# Designing a nanobody against an enoyl-CoA hydratase

A histidine on a β-strand stands out among the threonines and serines of this binding site, which also takes in part of a helix and a short loop. The target is an enoyl-CoA hydratase from the Terrabacteria group, possibly one domain of the full protein, and the binder is a 124-residue nanobody (VHH).

Target sequence: MQLKPGDHASLSKTITPEDVAEFARITSDTNPLHLDEEYAKQTRFGGRIVHGMLGASLISAVIGTALGGPIYLGQTLKFVKPIRIGETITATAEVIAVREDKHIVTLKTIVTNERGEEVIVGEATVLPI

Starting nanobody: QVQLVESGGGLVQAGGSLKVSCAASGRTISNYIMAWFRQAPGKEREFVSGILVNGKAYYADSVKGRFTISRDNTKNTVSLQMDSLKPEDTAVYYCAALRLLITGGSSLENVDYWGQGTQVTVSS

None of these nanobodies has been made or assayed, so all structures and binding outcomes are predictions. Numbering runs sequentially along each chain and follows no antibody scheme.

In the starting model, the nanobody's CDR3 lies along the histidine's strand, where binder R99, L101 and T103 form backbone hydrogen bonds with target S12, S10 and H8, respectively. Between them, binder L100 and I102 reach the target's helix. CDR1 and CDR2 add contacts across the neighbouring surface. Each round changes the current lead, the best design so far, and is judged against it.

## Round 1: L101P

With L101P in CDR3, the modelled interaction gets much weaker. The original leucine pairs its backbone with that of target S10, whereas the proline variant cannot be placed reliably on the target. Proline has no amide hydrogen to donate and fits poorly in a strand, so it may disrupt the pairing, though losing the leucine side chain could also matter.

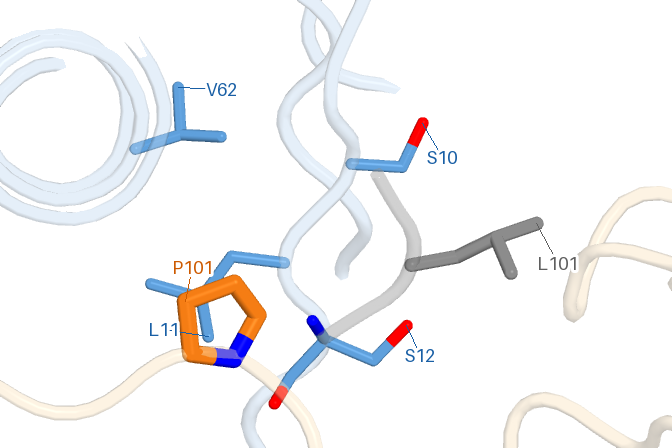
L101P is overlaid on the earlier design's pose, with the old side chain gray, the new one orange, and target S10, L11, S12 and V62 blue. Only one of the repeated predictions is pictured each time, with dashes for its possible hydrogen bonds; only those that persist from model to model count as bonds in the text.

## Round 2: L100Q

The neighbouring CDR3 change, L100Q, ranks far worse. L100 rests against target L11 on the strand and A66 on the helix, and the glutamine variant has no dependable bound arrangement. Both target residues are nonpolar, so a likely explanation is that they offer a polar amide little in return for the water it must shed.

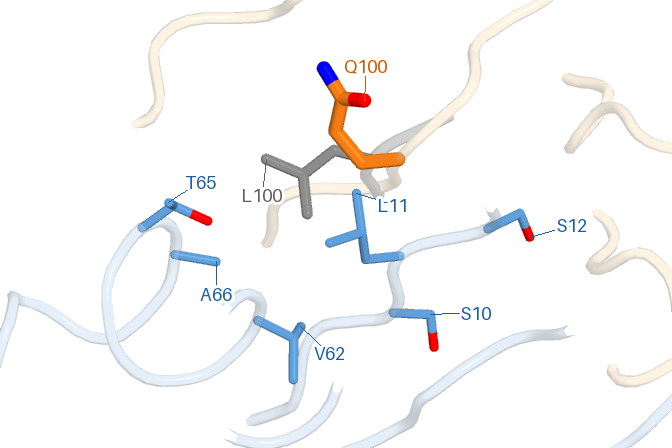
L100Q is superimposed on the earlier pose, near target L11, V62, T65 and A66.

## Round 3: R99W and I102Y

Combining R99W and I102Y in CDR3 gives a much poorer predicted binder. In the current lead, R99 bonds to the backbone of target S12 and I102 touches target A66. The variant's placement is too uncertain to assign contacts. Bulky rings may crowd the paired strands, but the loss cannot be pinned on either change.

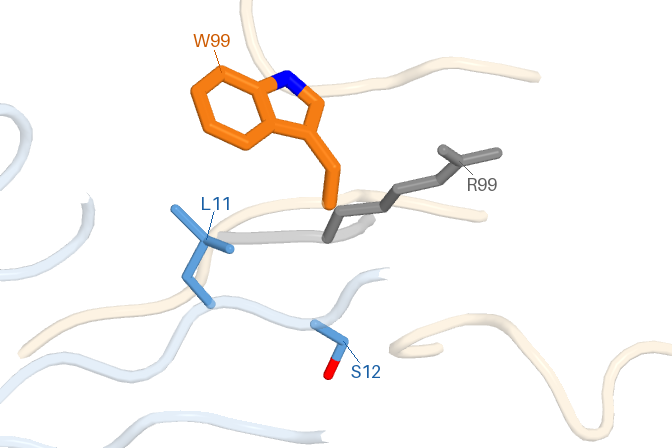
R99W is shown beside target L11 and S12.

## Round 4: Y58N

Y58N, in CDR2, underperforms in silico. The tyrosine lies against target H8, and with asparagine the model finds no convincing way to bind. A short amide probably cannot replace the broad, flat surface that a ring offers to the histidine.

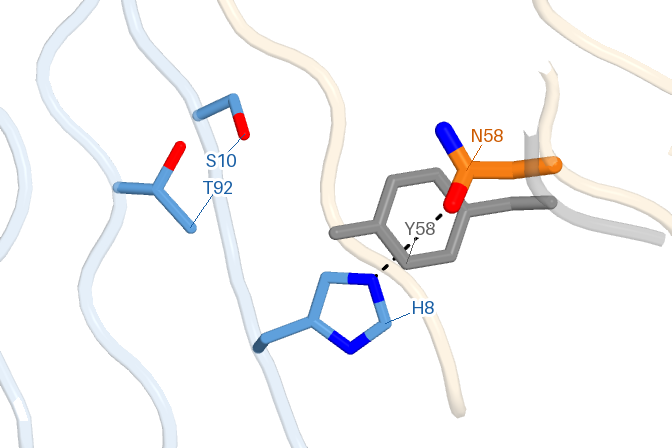
Y58N appears with target H8, S10 and T92.

## Round 5: N31E

The CDR1 change N31E ranks better and becomes the current lead. Where asparagine sits against target T88, glutamate only grazes target S12, T14 and T88. The new side chain is longer and negatively charged, but these faint contacts do not explain the gain.

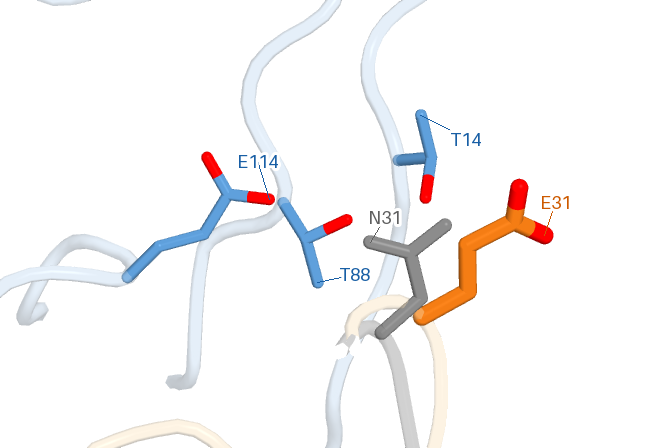
N31E is drawn with target T14, T88 and E114.

## Round 6: Y58Q and R99G

Y58Q in CDR2 together with R99G in CDR3 makes the modelled interaction far weaker. The old residues meet target H8 and S12, respectively, while the variant has no trustworthy position. Glutamine removes the ring, as in round 4, and glycine may make the pairing segment of CDR3 too flexible. Either or both could be responsible.

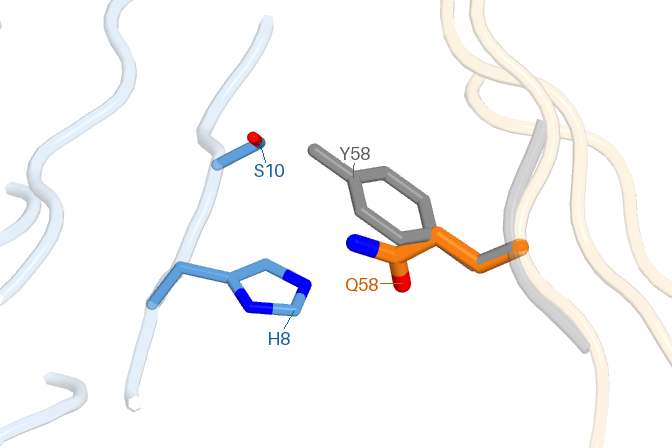
Y58Q is laid over the earlier pose, beside target H8 and S10.

## Round 7: L52G

After L52G in CDR2, the nanobody is a far poorer predicted binder. L52 leans on target S10, the residue that also pairs with binder L101, and the glycine variant yields no well-defined complex. Removing the side chain plausibly leaves a gap over the strand and may loosen CDR2 as well.

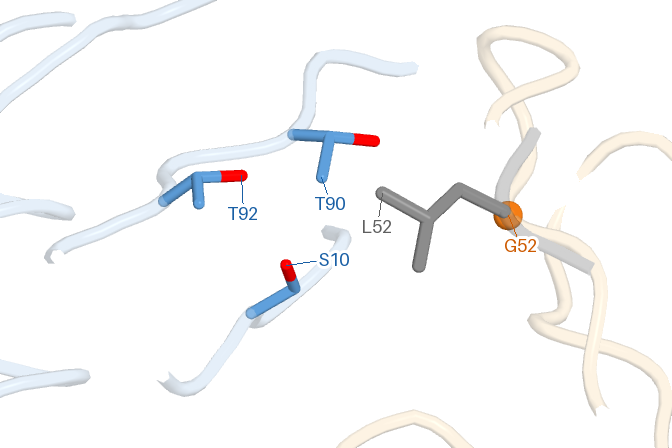
L52G is shown with target S10, T90 and T92.

## Round 8: I33F and L101T

The design carrying I33F in CDR1 and L101T in CDR3 ranks far worse. Both original residues meet target S10, I33 by close contact and L101 by backbone pairing, and the variant's contacts cannot be read with confidence. One side chain grows while the other becomes smaller and more polar, and this round alone cannot separate their effects.

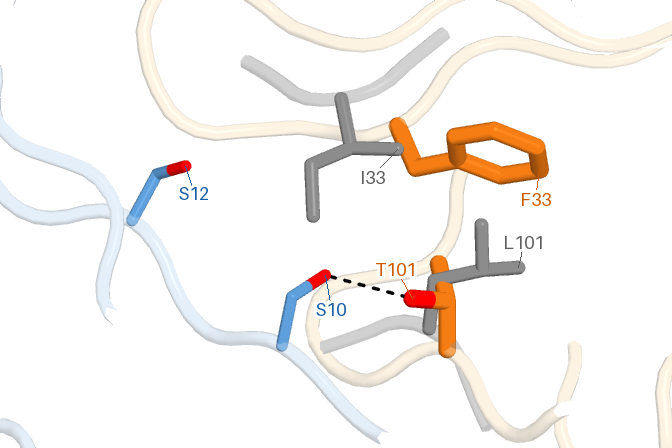
L101T and I33F appear alongside target S10 and S12.

## Round 9: T103S

T103S in CDR3 outperforms the current lead in silico and is carried forward with N31E. The threonine touches target D7 and hydrogen-bonds to both the backbone and the side chain of target H8. Serine keeps the bonds to the H8 backbone and rests against that residue, but gives up the D7 contact and the bond to the histidine ring.

Serine retains the hydroxyl without threonine's methyl group, which may let this end of the paired segment settle more comfortably.

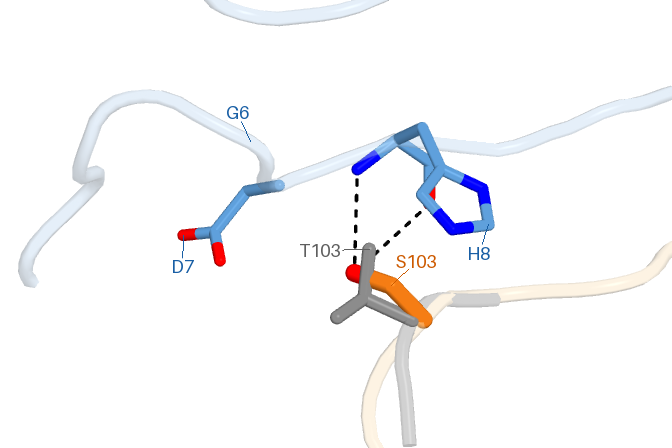
T103S is drawn next to target G6, D7 and H8.

## Round 10: Y58F

Y58F in CDR2 leaves the modelled interaction about the same, and the current lead keeps its tyrosine. Phenylalanine lies against target H8 as tyrosine does. Taken with the loss from Y58N, this suggests that the ring supplies the useful contact and the hydroxyl adds little.

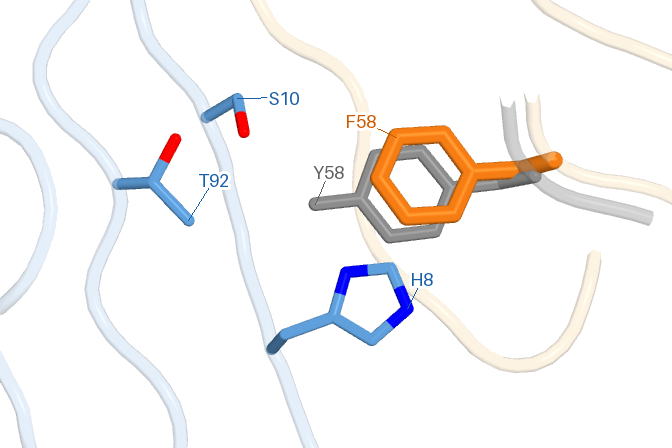
Y58F is shown near target H8, S10 and T92.

## Round 11: L101T

On its own, the CDR3 change L101T underperforms by a wide margin in silico. Threonine preserves the backbone bond to target S10, but binder I33 loses its contact with that same serine. Leucine may therefore help hold the neighbouring CDR1 in place, a role that a shorter, polar side chain fills poorly.

This change is enough to cause a large loss without I33F, so round 8 says little about phenylalanine at position 33.

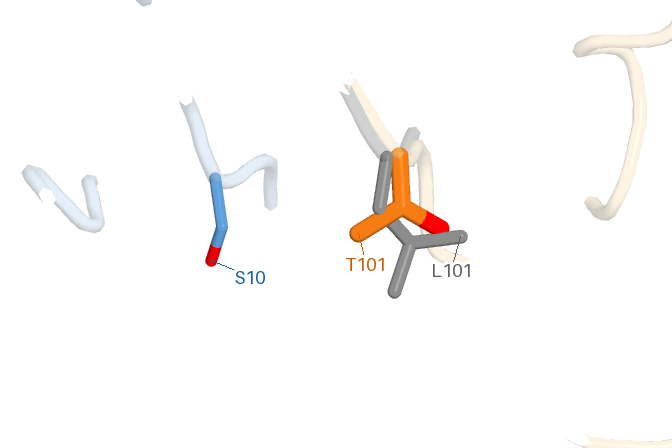
L101T is pictured with target S10.

## Round 12: N54D and N110H

With N54D in CDR2 and N110H in CDR3, the modelled interaction gets stronger, and both changes join the current lead. Aspartate, like the asparagine before it, hydrogen-bonds to target T112 and sits against target G116. Binder position 110 makes no lasting contact with the target in either form.

A carboxylate might accept the threonine's hydrogen bond more readily, or the histidine might influence the shape of CDR3. The unchanged contacts do not reveal which change matters.

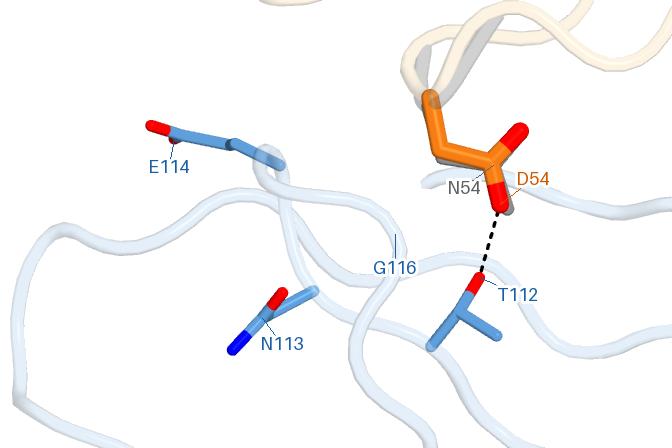
N54D is drawn with target T112, N113, E114 and G116.

## Round 13: V53F

V53F in CDR2 produces a much poorer predicted binder. Valine nestles against both target T88 and E114, whereas phenylalanine keeps only E114. The ring seems too large for the space between strand and loop that the compact valine occupies.

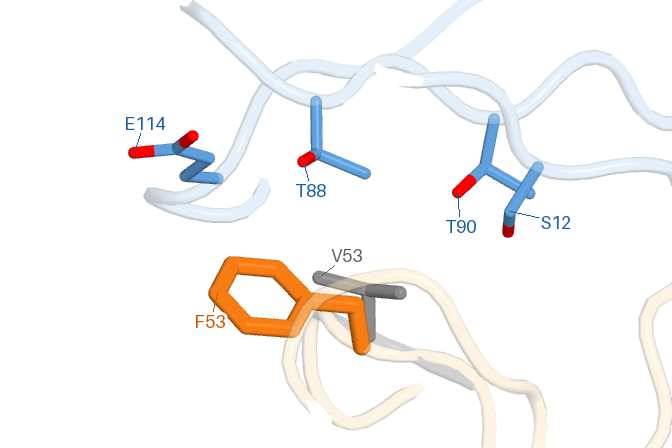
V53F appears among target S12, T88, T90 and E114.

## Round 14: R99T

The CDR3 change R99T ranks about level with the current lead and is not adopted. Threonine makes the same backbone hydrogen bond to target S12 as arginine. Because that bond uses main-chain atoms, arginine's length and positive charge appear dispensable.

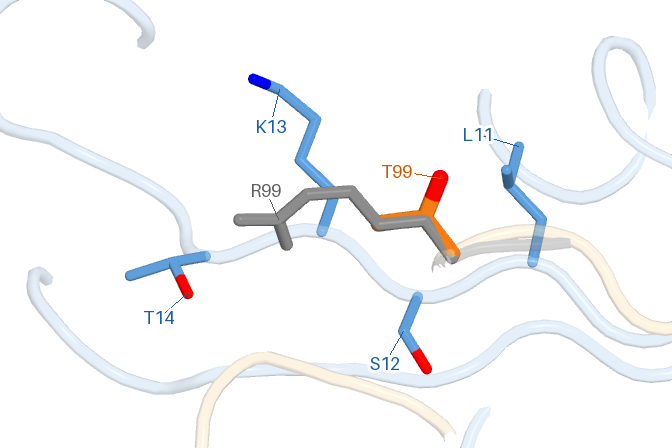
R99T is shown along target L11, S12, K13 and T14.

## Round 15: L101G

The modelled interaction weakens sharply with L101G in CDR3. Leucine pairs with target S10, but the glycine variant cannot be positioned with any certainty. Glycine still has the amide hydrogen that proline lacks, so backbone bonding alone is unlikely to explain this position. Proline, threonine and glycine all remove leucine's long nonpolar side chain, which points to a role for it in supporting the loops.

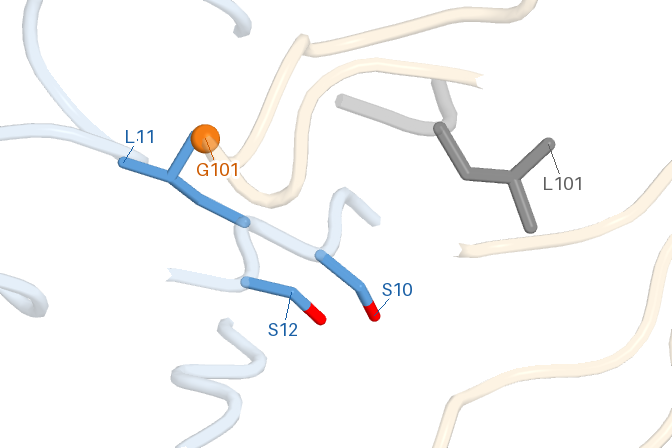
L101G is placed on the earlier pose, with target S10, L11 and S12.

## Round 16: R99L

R99L in CDR3 performs much like the current lead in silico, so arginine stays. The backbone bond to target S12 persists, and binder I33 gains a contact with S12 that brings no clear benefit. Charged, polar and nonpolar side chains now give similar results here, consistent with the backbone doing most of the work.

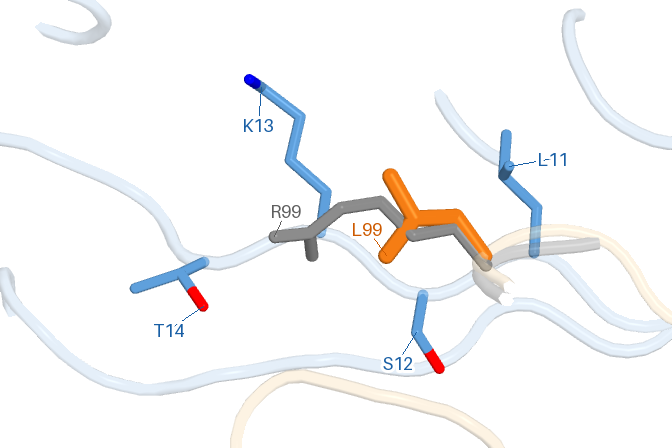
R99L is pictured beside target L11, S12, K13 and T14.

## Round 17: I102L

I102L in CDR3 ranks worse and is set aside. Both isomers touch target A66, and the variant even adds contacts from binder I33 to target S12 and from binder S103 to target D7. The contacts thus do not account for the loss. Isoleucine branches closer to the backbone, which may better suit an extended strand or the fit against the helix.

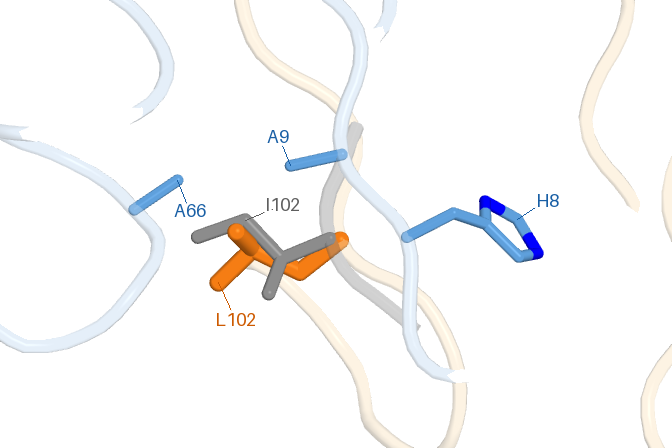
I102L is drawn with target H8, A9 and A66.

## The final design

The best design overall is the lead from round 12, which carries N31E, N54D, T103S and N110H. It ranks far better than the starting nanobody, and its interface is predicted with moderate confidence. Of the changed binder residues, D54 and S103 contact the target steadily, while E31 and H110 do not.

Final nanobody: QVQLVESGGGLVQAGGSLKVSCAASGRTISEYIMAWFRQAPGKEREFVSGILVDGKAYYADSVKGRFTISRDNTKNTVSLQMDSLKPEDTAVYYCAALRLLISGGSSLEHVDYWGQGTQVTVSS

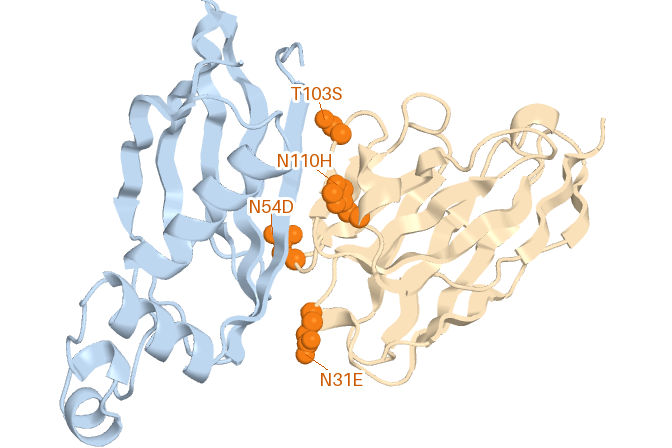
The whole final complex shows the target in pale blue and the binder in pale orange, with side chains that differ from the start as orange spheres.

## What this target wants from a binder

The predictions favor a CDR3 that pairs its backbone with target H8, S10 and S12 and carries nonpolar side chains through the middle of that segment. These are binder L100 against target L11 and A66, L101 opposite S10, and I102 against A66, where isoleucine outranks even leucine. At the ends, binder position 103 prefers serine to threonine, and position 99 accepts arginine, threonine or leucine.

Around this core, the models favor an aromatic ring at binder position 58 for target H8, leucine at 52 for target S10, and a compact valine at 53 for target T88 and E114. Binder I33 also meets S10, though it is never changed alone. Position 54 offers a hydrogen-bond partner to target T112, with aspartate favored as part of a pair with H110. Glutamate at 31 helps for reasons that remain unclear.

The predictions argue against proline, glycine or threonine at binder position 101, glutamine at 100, glycine at 52, a bulky ring at 53 and loss of the ring at 58. They favor modest changes to polar residues around the core, with the backbone pairing and its nonpolar support left intact.